# Reshaping a Nanobody Loop by Loop: A Worked Example on an Lrp/AsnC Family Regulator

## The target and its site

The target is an Lrp/AsnC family transcriptional regulator, or possibly one domain of it. Proteins of this family control genes in bacteria and archaea, often in response to amino acids.

Target sequence: MVDAYILIEVKPGTEIQVREKLERMKEVKSVEAVYGDYDLISKVTVRNMQRLQEFITKKLRSIKDITSTTTMICLE

The binder is a nanobody, a single antibody domain that reaches its target mainly through three loops, CDR1, CDR2 and CDR3. Residues in both chains are numbered sequentially along the sequences shown.

Starting nanobody sequence: QVQLQESGGGLVQAGGSLRLSCAASGQTSSIFLMGWFRQAPGKEREFVALIVLSNGFTYYADSVQGRFTISRDNAETTVYLQMNSLKPEDTAVYYCAANRFSISDRPKRYPYWGQGTQVTVSS

The predicted pose of the binder on its target:
Amino acid sequence: MVDAYILIEVKPGTEIQVREKLERMKEVKSVEAVYGDYDLISKVTVRNMQRLQEFITKKLRSIKDITSTTTMICLE
Amino acid sequence: QVQLQESGGGLVQAGGSLRLSCAASGQTSSIFLMGWFRQAPGKEREFVALIVLSNGFTYYADSVQGRFTISRDNAETTVYLQMNSLKPEDTAVYYCAANRFSISDRPKRYPYWGQGTQVTVSS
């Protein structure tokens, strides 16, 4: 299993809608709204690195209101 | 402790192609990811493309998706940016960047940068 934290910036005013889309994804374990340089922090869990990369390029990218992401992969 | 050197920039007509290279030296085994950013005059540095060195995963900015291809040569720790169907709005200084821990489209997440190579697309 691979765990990662994704720091997410969104278009102003879309925070709730993006949070709700993320929360519906089976890979997403939590989504926290935050203040600062990012709008959301999401914890995701996937089977392996290939699945993480597919999540980023397909599911995460499908949310057009996301303007920036940084994925930090957890060490054991 | 990582040095990056870009090459391959130049002047090209709209619709043309250009291939950039970035060679890494120093502690290259510590590099997780290499990428390309660009900066047009008066604008902020923007993400172009990235590649994860261990497995070849790639990710592109929407503005270049389908026209640009990032690739790698792990034997030399070198990445390439093949730029096809170039447009005048692709005119910028192109920077190679590297980081050790994250998949990111934000410049501040990259501790290592090259000096840049100019790409000019004339109409």
């Amino acid at each position: 299993m691979v765990d990662a934290y994704i720091l997410i910036e969104v278009k102003p005013g879309t925070e709730i809608q993006v949070r709700e889309k993320l929360e519906r994804m089976k890979e997403v374990k939590s989504v926290e709204a935050v203040y600062g340089d990012y709008d959301l922090i999401s914890k995701v869990t996937v089977r392996n690195m290939q699945r993480l990369q597919e999540f980023i390029t397909k599911k995460l990218r499908s949310i057009k209101d996301i303007t920036s992401t940084t994925t930090m992969i957890c060490l054991e | 402790q990582v040095q990056l050197q870009e090459s391959g920039g130049g002047l090209v007509q709209a619709g043309g192609s250009l291939r950039l290279s970035c060679a890494a030296s120093g502690q290259t085994s510590s590099i997780f990811l290499m990428g390309w950013f660009r900066q047009a005059p008066g604008k902020e540095r923007e993400f172009v493309a990235l590649i994860v060195l261990s497995n070849g995963f790639t990710y592109y900015a929407d503005s270049v998706q389908g026209r640009f291809t990032i690739s790698r040569d792990n034997a030399e720790t070198t990445v390439y940016l093949q730029m096809n169907s170039l447009k005048p709005e692709d005119t910028a200084v192109y920077y190679c960047a590297a980081n050790r821990f994250s998949i990111s489209d934000r410049p501040k997440r990259y501790p290592y940068w090259g000096q840049g190579t100019q790409v000019t697309v004339s109409s």

The site has three parts. One is a strand running from the target's Ser68 to Ile73, rich in threonine. Beside it lies a helical face with the target's Met49, Gln53, Ile56, Thr57 and Arg61. At the edge sit the target's Glu9, Asp37 and Tyr38, which offer negative charge and an aromatic ring.

In the starting design, CDR3 lies along the strand, while CDR2 and the framework next to it cover the helices. The binder's Tyr60 and Asp62, both framework residues, hold the target's Arg61, the first through a backbone hydrogen bond and the second through a salt bridge.

Every structure and every binding outcome below is computed, not measured. Each trial is compared with the parent sequence, meaning the best design so far.

## Trial 1: alanine in place of Ser102 and Arg109

Both changes fall in CDR3. The binder's Ser102 only brushes the target's Thr70, Thr71 and Met72. The binder's Arg109 does more, hydrogen-bonding to the target's Tyr38 and lying against Thr70.

Consider this pair of changes, which is predicted to improve binding. It becomes the new parent sequence.

Ala102 keeps the same light contacts, and Ala109 merely grazes Thr70. Elsewhere in the loop, the binder's Arg106 gains a salt bridge with the target's Glu9, while Asp105 loses a hydrogen bond to Ser68. Perhaps removing one bulky, positive side chain leaves Arg106 freer to meet Glu9, but the trial cannot divide the credit between the two changes.

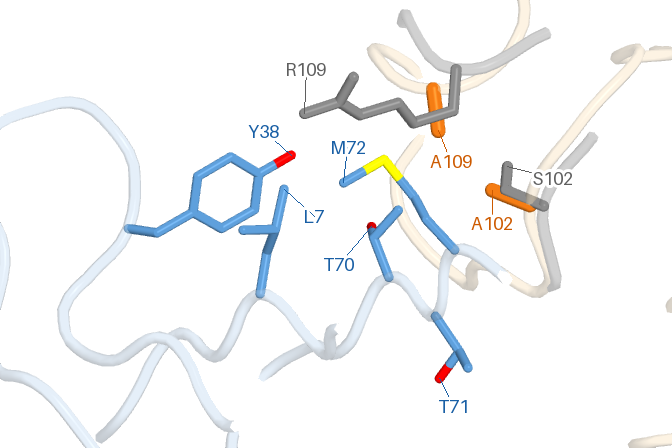
Alanine in place of the binder's Ser102 and Arg109, with the old side chains in gray, the new ones in orange and the target's Leu7, Tyr38, Thr70, Thr71 and Met72 in blue. Throughout, dashed lines are the polar contacts of just the one model drawn; the text goes by what most predictions agree on, which may be fewer bonds.

## Trial 2: threonine in place of Ser104, proline in place of Lys108

Both residues are in CDR3. The binder's Ser104 hydrogen-bonds to the target's Thr70 and rests against it. Lys108 has only a light contact with the target's Asp37.

Bottom line on this pair: poorer predicted binding. The parent sequence stays as it was.

Thr104 keeps both of Ser104's interactions with Thr70, but Pro108 has no steady contact with the target. Asp105 regains a hydrogen bond to Ser68 and loses the one from its side chain to the backbone of Thr69, and the binder's Tyr59 no longer lies against Thr57. One plausible factor is the loss of lysine's positive charge near Asp37, though the two changes are not separated.

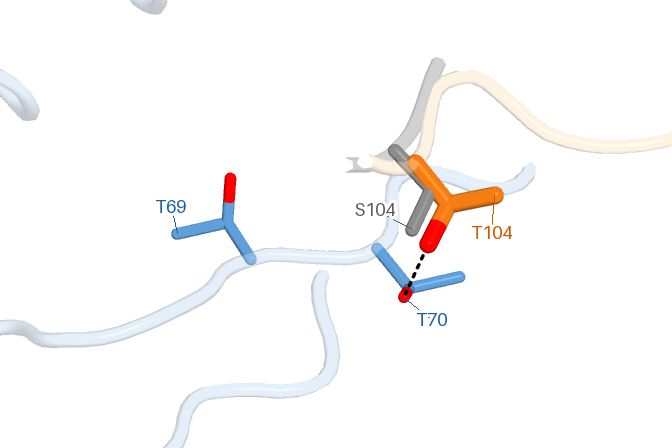
Threonine in place of the binder's Ser104, beside the target's Thr69 and Thr70.

## Trial 3: alanine in place of Ile103

The binder's Ile103 sits in the middle of CDR3, where its backbone hydrogen-bonds with the backbone of the target's Thr71. This pairing ties the loop to the target's strand.

Affinity for the target after this change: predicted to be much reduced. The parent sequence is kept.

The model no longer places the binder with confidence, so there are no new contacts to compare. Alanine still has a backbone that could form the same hydrogen bond, so the likelier loss is isoleucine's hydrophobic bulk.

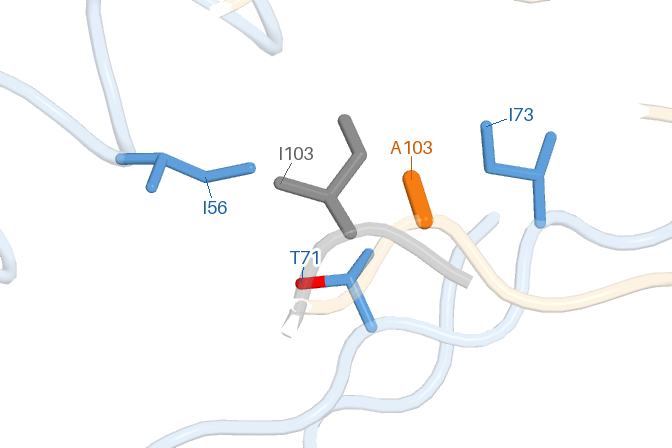
Alanine in place of the binder's Ile103, near the target's Ile56, Thr71 and Ile73.

## Trial 4: phenylalanine in place of Tyr59, arginine in place of Ser104

The binder's Tyr59, in CDR2, lies against the target's Thr57 and Arg61 on the helical face. Ser104, in CDR3, hydrogen-bonds to Thr70 and rests against it.

Our model estimates that the pair greatly diminishes binding. Neither change is carried forward.

Again the complex has no reliable predicted arrangement, so the fate of the old contacts is unknown. Arginine is far larger than serine and may not fit where Ser104 meets the strand. That remains an inference, because Tyr59 changes at the same time.

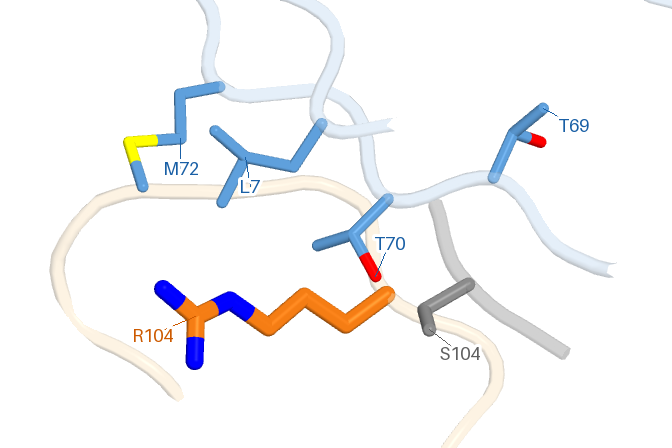
Arginine in place of the binder's Ser104, facing the target's Leu7, Thr69, Thr70 and Met72.

## Trial 5: leucine in place of Tyr59, glutamine in place of Ser104

The same two positions change again, from the same parent sequence. Tyr59 supplies an aromatic surface against the target's Thr57 and Arg61, and Ser104 supplies a small polar contact to Thr70.

Should this pair be adopted, the target is predicted to be held far more weakly. The parent sequence does not change.

No trustworthy placement emerges here either. Glutamine is uncharged and can hydrogen-bond, but it is still much larger than serine, so size at position 104 is a reasonable suspect. Leu59 cannot be cleared by this trial.

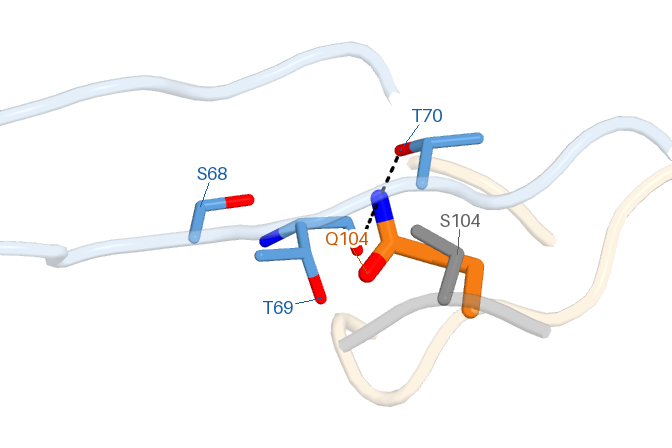
Glutamine in place of the binder's Ser104, beside the target's Ser68, Thr69 and Thr70.

## Trial 6: phenylalanine in place of Tyr59, glutamate in place of Asp105

Tyr59 is as before. The binder's Asp105, in CDR3, lies against the target's Ser68 and binds Thr69 twice: once backbone to backbone, and once from its side chain to the Thr69 backbone.

The pair seems to hurt, according to the prediction, and it is set aside.

Phe59 still lies against Thr57 and Arg61. Glu105 keeps the side-chain hydrogen bond to the backbone of Thr69 but loses the backbone pairing and the contact with Ser68. Glutamate carries the same charge as aspartate on a longer side chain, so the extra length may disturb the loop's fit. The visible losses are at position 105, but the trial does not isolate it.

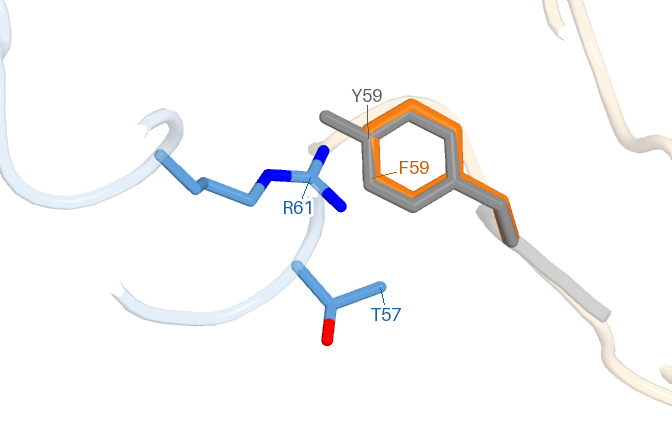
Phenylalanine in place of the binder's Tyr59, against the target's Thr57 and Arg61.

## Trial 7: leucine in place of Ser104, lysine in place of Asp105

These neighbors in CDR3 carry much of the loop's bonding to the strand. Ser104 engages the target's Thr70, while Asp105 engages Ser68 and Thr69.

Consider this double change, which is predicted to worsen binding by a wide margin. The parent sequence stands.

The binder cannot be placed with confidence. Leucine's side chain cannot hydrogen-bond and lysine reverses aspartate's charge, so both polar anchors are probably weakened. How much each contributes is unknown.

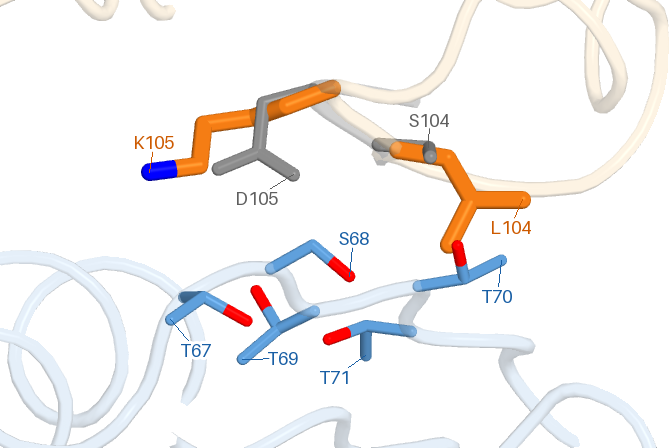
Leucine in place of the binder's Ser104 and lysine in place of Asp105, laid onto the earlier design's pose beside the target's Thr67, Ser68, Thr69, Thr70 and Thr71.

## Trial 8: serine in place of Arg106

The binder's Arg106, in CDR3, is busy in the parent sequence. It forms a salt bridge with the target's Glu9, hydrogen-bonds to Tyr38, and lies against Glu9, Tyr38 and Ser68. Serine is small and uncharged.

Bottom line on this change: greatly improved predicted binding. Ser106 joins the parent sequence.

Ser106 itself only skims Glu9, Ser68, Thr69 and Thr70. The binder's Lys108 now forms the salt bridge with Glu9, and its side chain also hydrogen-bonds to the backbone of Asp37. A likely reading is that removing the large, positive arginine gives Lys108 access to this negative corner. As the only change made, it earns the predicted gain alone.

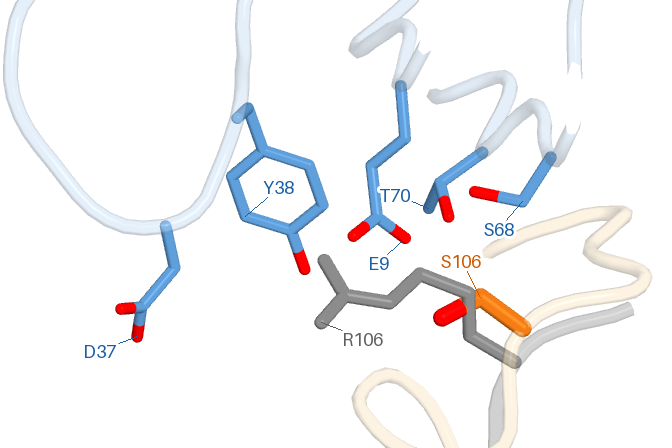
Serine in place of the binder's Arg106, near the target's Glu9, Asp37, Tyr38, Ser68 and Thr70.

## Trial 9: aspartate in place of Asn55

The binder's Asn55 is in CDR2 and hydrogen-bonds to the target's Gln53 on the helical face. Aspartate has nearly the same size but adds a negative charge.

Affinity for the target after this change: predicted to be about the same. The parent sequence keeps its asparagine.

Asp55 still hydrogen-bonds to Gln53. Glutamine is polar but uncharged, so it can plausibly accommodate either side chain.

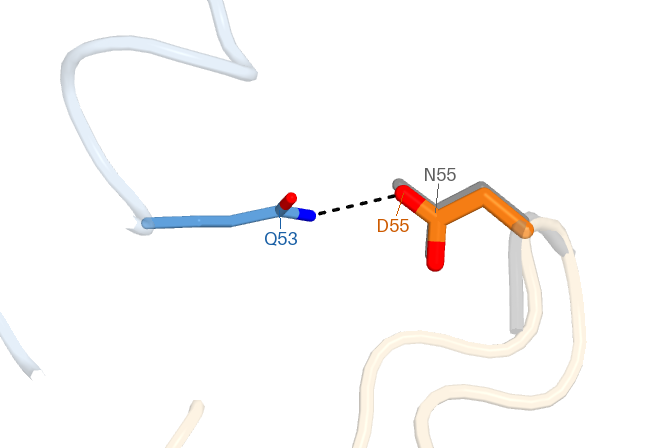
Aspartate in place of the binder's Asn55, facing the target's Gln53.

## Trial 10: leucine in place of Phe101

The binder's Phe101 lies near the start of CDR3 and rests against the target's Met72. Leucine remains hydrophobic but lacks the aromatic ring.

Our model estimates that this change diminishes binding. Phe101 is retained.

Leu101 has only light contacts with Thr71, Met72 and Ile73. The looser hold on Met72 accompanies the decline, but contacts alone do not establish that it is the cause.

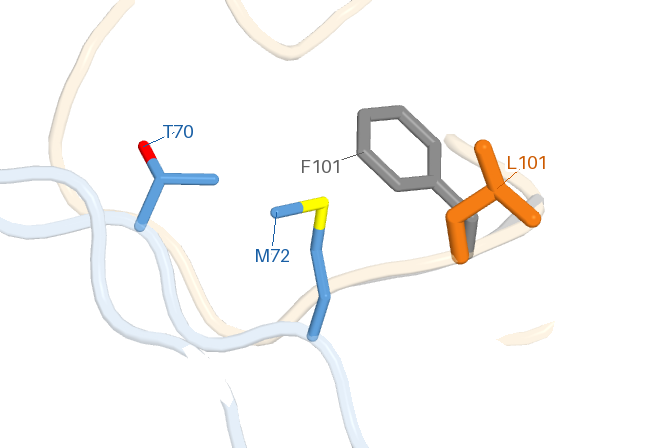
Leucine in place of the binder's Phe101, beside the target's Thr70 and Met72.

## Trial 11: tyrosine in place of Phe57, glycine in place of Ala102

The binder's Phe57, in CDR2, lies against the target's Gln53 and Thr57. Ala102, in CDR3, touches Thr70, Thr71 and Met72 only lightly.

Should this pair be adopted, the target is predicted to be held far more weakly. The parent sequence remains in place.

The predicted arrangement is too uncertain to yield contacts. Glycine makes a backbone more flexible, which could loosen CDR3, while tyrosine adds a polar hydroxyl to the CDR2 contact. Either change, or both, could be responsible.

## Trial 12: asparagine in place of Phe101

Position 101 is tested again, this time with a small polar side chain. In the parent sequence, Phe101 still rests against the target's Met72.

The change seems to do almost nothing to predicted binding. It is not carried forward.

Asn101 only brushes Thr71 and Met72, so the phenylalanine's packing is lost here too. Yet leucine, with similarly light contacts, is predicted to be worse. The contacts do not explain this difference, and they caution against calling the aromatic ring essential.

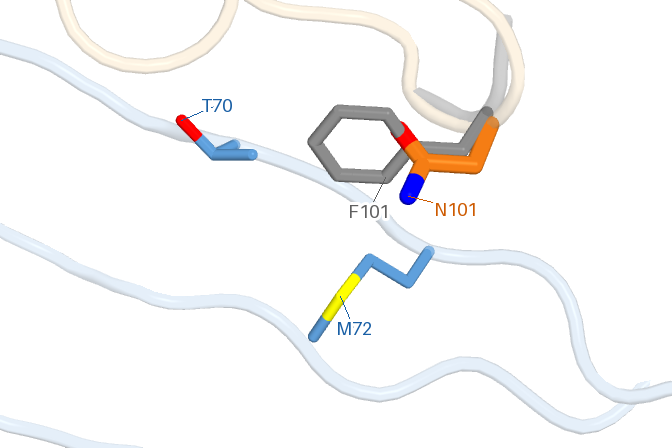
Asparagine in place of the binder's Phe101, beside the target's Thr70 and Met72.

## Trial 13: leucine in place of Tyr59

Here the CDR2 change from Trial 5 is made without a partner, in a parent sequence that now has Ser106. Tyr59 lies against the target's Thr57 and Arg61.

Consider this change, which is predicted to leave binding about where it was. The parent sequence keeps Tyr59.

Leu59 still lies against Arg61 but loses Thr57, and the neighboring Phe57 loses its contact with Thr57 as well. Leucine probably keeps enough hydrophobic bulk to cover part of the helical face. This makes Leu59 a less likely culprit in Trial 5, although the parent sequence was different then.

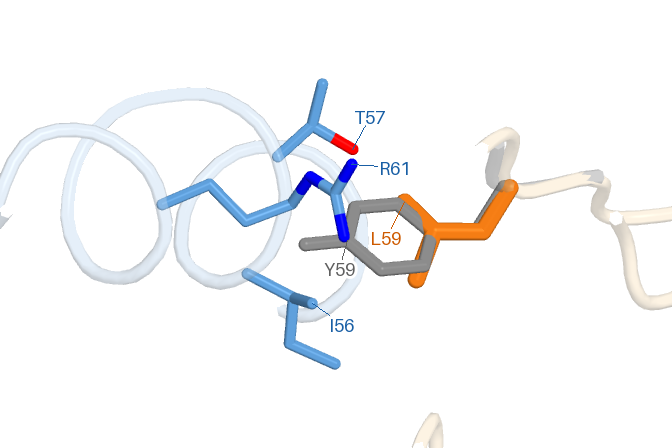
Leucine in place of the binder's Tyr59, near the target's Ile56, Thr57 and Arg61.

## Trial 14: alanine in place of Leu33, serine in place of Arg100

The binder's Leu33 is in CDR1 and Arg100 is near the start of CDR3. Neither has a steady contact with the target.

Bottom line on this pair: improved predicted binding. Both changes enter the parent sequence.

Ala33 and Ser100 make no steady contact either. The one recorded gain is elsewhere, where the binder's Tyr59 now also lies against the target's Ile56. Any benefit is presumably indirect, through the shape of the binder itself, but the contacts do not show how, or which change matters.

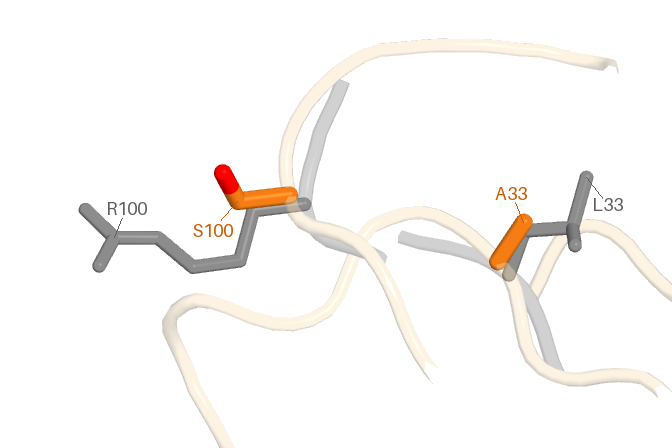
Alanine in place of the binder's Leu33 and serine in place of Arg100, with no target residue close enough to be drawn.

## Trial 15: histidine in place of Ser106, leucine in place of Ala109

Both positions are in CDR3, and both hold small residues in the parent sequence. Ser106 skims the target's Glu9, Ser68, Thr69 and Thr70, and Ala109 grazes Thr70.

Affinity for the target after this pair: predicted to be greatly reduced. The parent sequence is unchanged.

His106 touches Glu9 and Ser68 lightly, and Leu109 lies against Thr70. Asp105 gains a hydrogen bond to Ser68, and Lys108 now leans on Tyr38. In exchange, Lys108 loses its hydrogen bond to the Asp37 backbone, Ser104 loses one to the Thr69 backbone, and Ile103 loses its contact with Ile56. Two larger side chains may crowd the loop out of its preferred fit, with the blame unassigned between them.

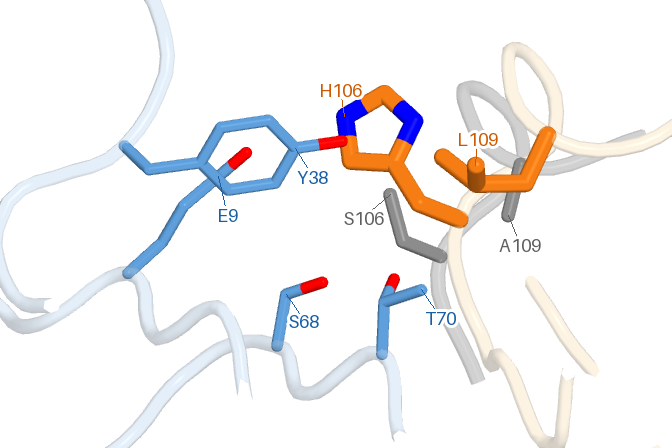
Histidine in place of the binder's Ser106 and leucine in place of Ala109, near the target's Glu9, Tyr38, Ser68 and Thr70.

## Trial 16: tyrosine in place of Phe101, threonine in place of Ser106

The binder's Phe101 rests against the target's Met72, and Ser106 has only light contacts around Glu9 and the strand. Both replacements resemble the residues they replace.

Our model estimates that this pair leaves binding nearly unchanged. Neither change is kept.

Tyr101 still lies against Met72, and Thr106 now rests against Ser68. Lys108 gains a contact with Tyr38, while Ile103 loses its contact with Ile56. The changes are probably mild because tyrosine stays aromatic and threonine stays small.

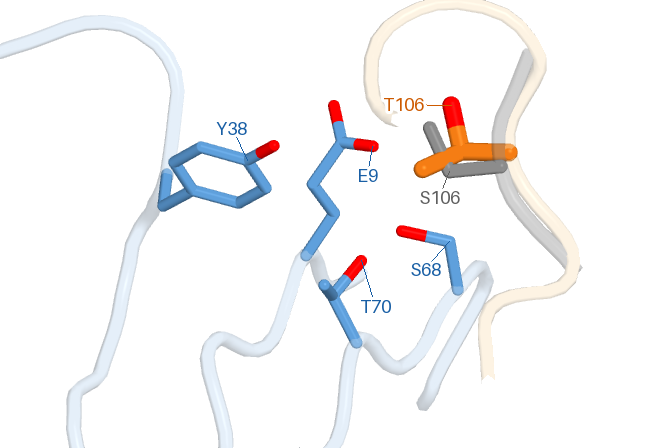
Threonine in place of the binder's Ser106, near the target's Glu9, Tyr38, Ser68 and Thr70.

## Trial 17: arginine in place of Ser106

This change restores the starting design's residue at position 106, within the current parent sequence. Ser106 makes only light contacts, while the adjacent corner is held by Lys108, bound to the target's Glu9 and to the backbone of Asp37.

Should this change be adopted, the target is predicted to be held more weakly. Ser106 stays.

Arg106 forms a salt bridge with Glu9, hydrogen-bonds to Tyr38 and to the backbone of Asp37, and lies against Glu9 and Tyr38. Lys108 loses both of its bonds. The two positive side chains appear to compete for one negative corner, and a longer list of contacts at position 106 does not bring better predicted binding.

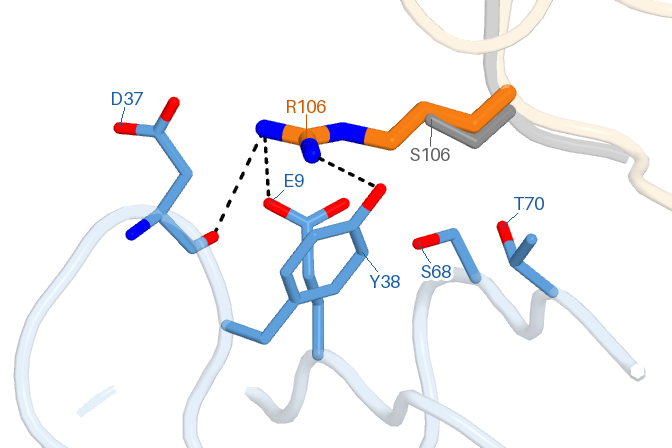
Arginine in place of the binder's Ser106, near the target's Glu9, Asp37, Tyr38, Ser68 and Thr70.

## Trial 18: threonine in place of Asp105

The binder's Asp105 rests against the target's Ser68 and holds Thr69 through both its backbone and its side chain. Threonine is uncharged but can still hydrogen-bond.

The change seems to do almost nothing, as far as the prediction can tell. Asp105 is retained.

Thr105 keeps both hydrogen bonds to Thr69 and loses the contact with Ser68. Away from the loop, the binder's Asp62 gains a salt bridge with the target's Lys64. Hydrogen bonding from a compact side chain probably matters more here than negative charge.

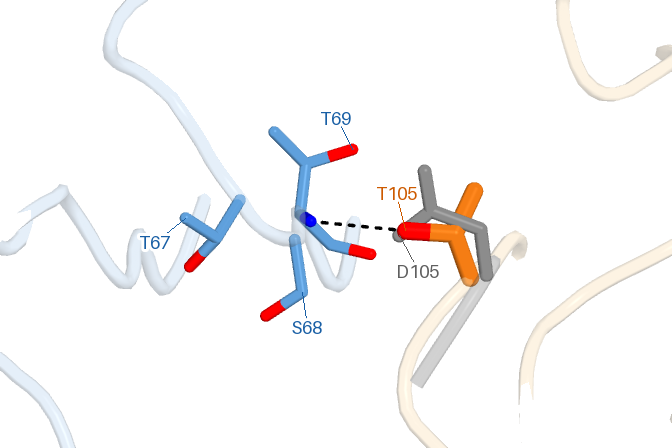
Threonine in place of the binder's Asp105, beside the target's Thr67, Ser68 and Thr69.

## Trial 19: alanine in place of Ser106

Ser106 lightly touches the target's Glu9, Ser68, Thr69 and Thr70. Alanine is similarly small but has no hydroxyl.

Consider this change, which is predicted to leave binding about the same. The parent sequence keeps its serine.

Ala106 still skims Glu9, Ser68 and Thr70, and Lys108 gains a contact with Tyr38. Serine's hydroxyl therefore seems dispensable, which fits the idea that this position mainly needs to be small.

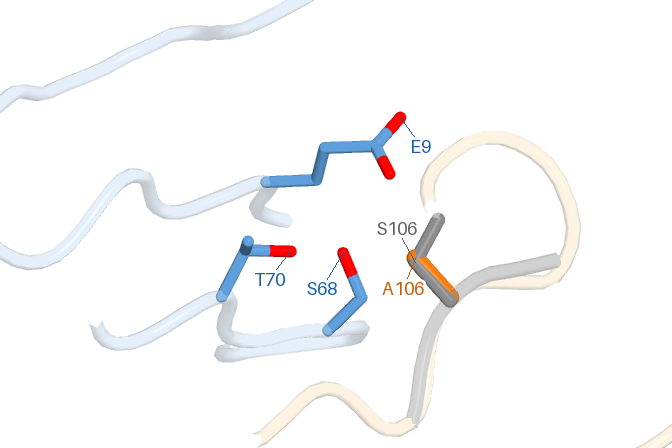
Alanine in place of the binder's Ser106, near the target's Glu9, Ser68 and Thr70.

## The best design

The best design is the parent sequence established in Trial 14. It differs from the start by Ala33, Ser100, Ala102, Ser106 and Ala109, and its predicted binding is far better than that of the starting design.

Final nanobody sequence: QVQLQESGGGLVQAGGSLRLSCAASGQTSSIFAMGWFRQAPGKEREFVALIVLSNGFTYYADSVQGRFTISRDNAETTVYLQMNSLKPEDTAVYYCAANSFAISDSPKAYPYWGQGTQVTVSS

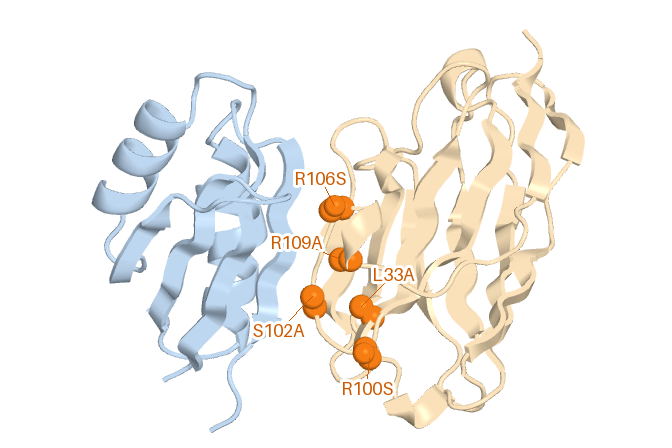
The whole final complex, with the target in pale blue, the binder in pale orange and the side chains that differ from the start as orange spheres.

## What this target wants from a binder

The predictions favor a CDR3 that pairs closely with the target's strand. Position 103 wants a bulky hydrophobic residue, since alanine alone is predicted to cost a great deal. Position 104 appears to want a small serine: arginine, glutamine and leucine all accompany large predicted losses, and threonine a smaller one, though always alongside another change. Position 105 accepts aspartate or threonine, both able to hydrogen-bond to Thr69, while glutamate and lysine appear only in weaker pairs.

At the negative corner formed by Glu9 and Asp37, the predictions favor one well-placed positive charge, Lys108, beside a small residue at 106. Serine and alanine serve about equally there, and threonine is tolerated in a pair. Arginine at 106 is best avoided. Small residues at 102 and 109 belong to the best design, but their separate effects are unknown.

On the helical face, Asn55 or Asp55 can meet Gln53, and Tyr59 or Leu59 can cover Arg61. Phe57 is worth keeping, although its only test was in a pair. Tyr60 and Asp62 hold Arg61 and were never changed. Position 101 resists a simple rule, because asparagine is tolerated and leucine is not.

The broad lesson is to avoid crowding the loop, and to judge a side chain by what it does to its neighbors as well as by the contacts it makes itself.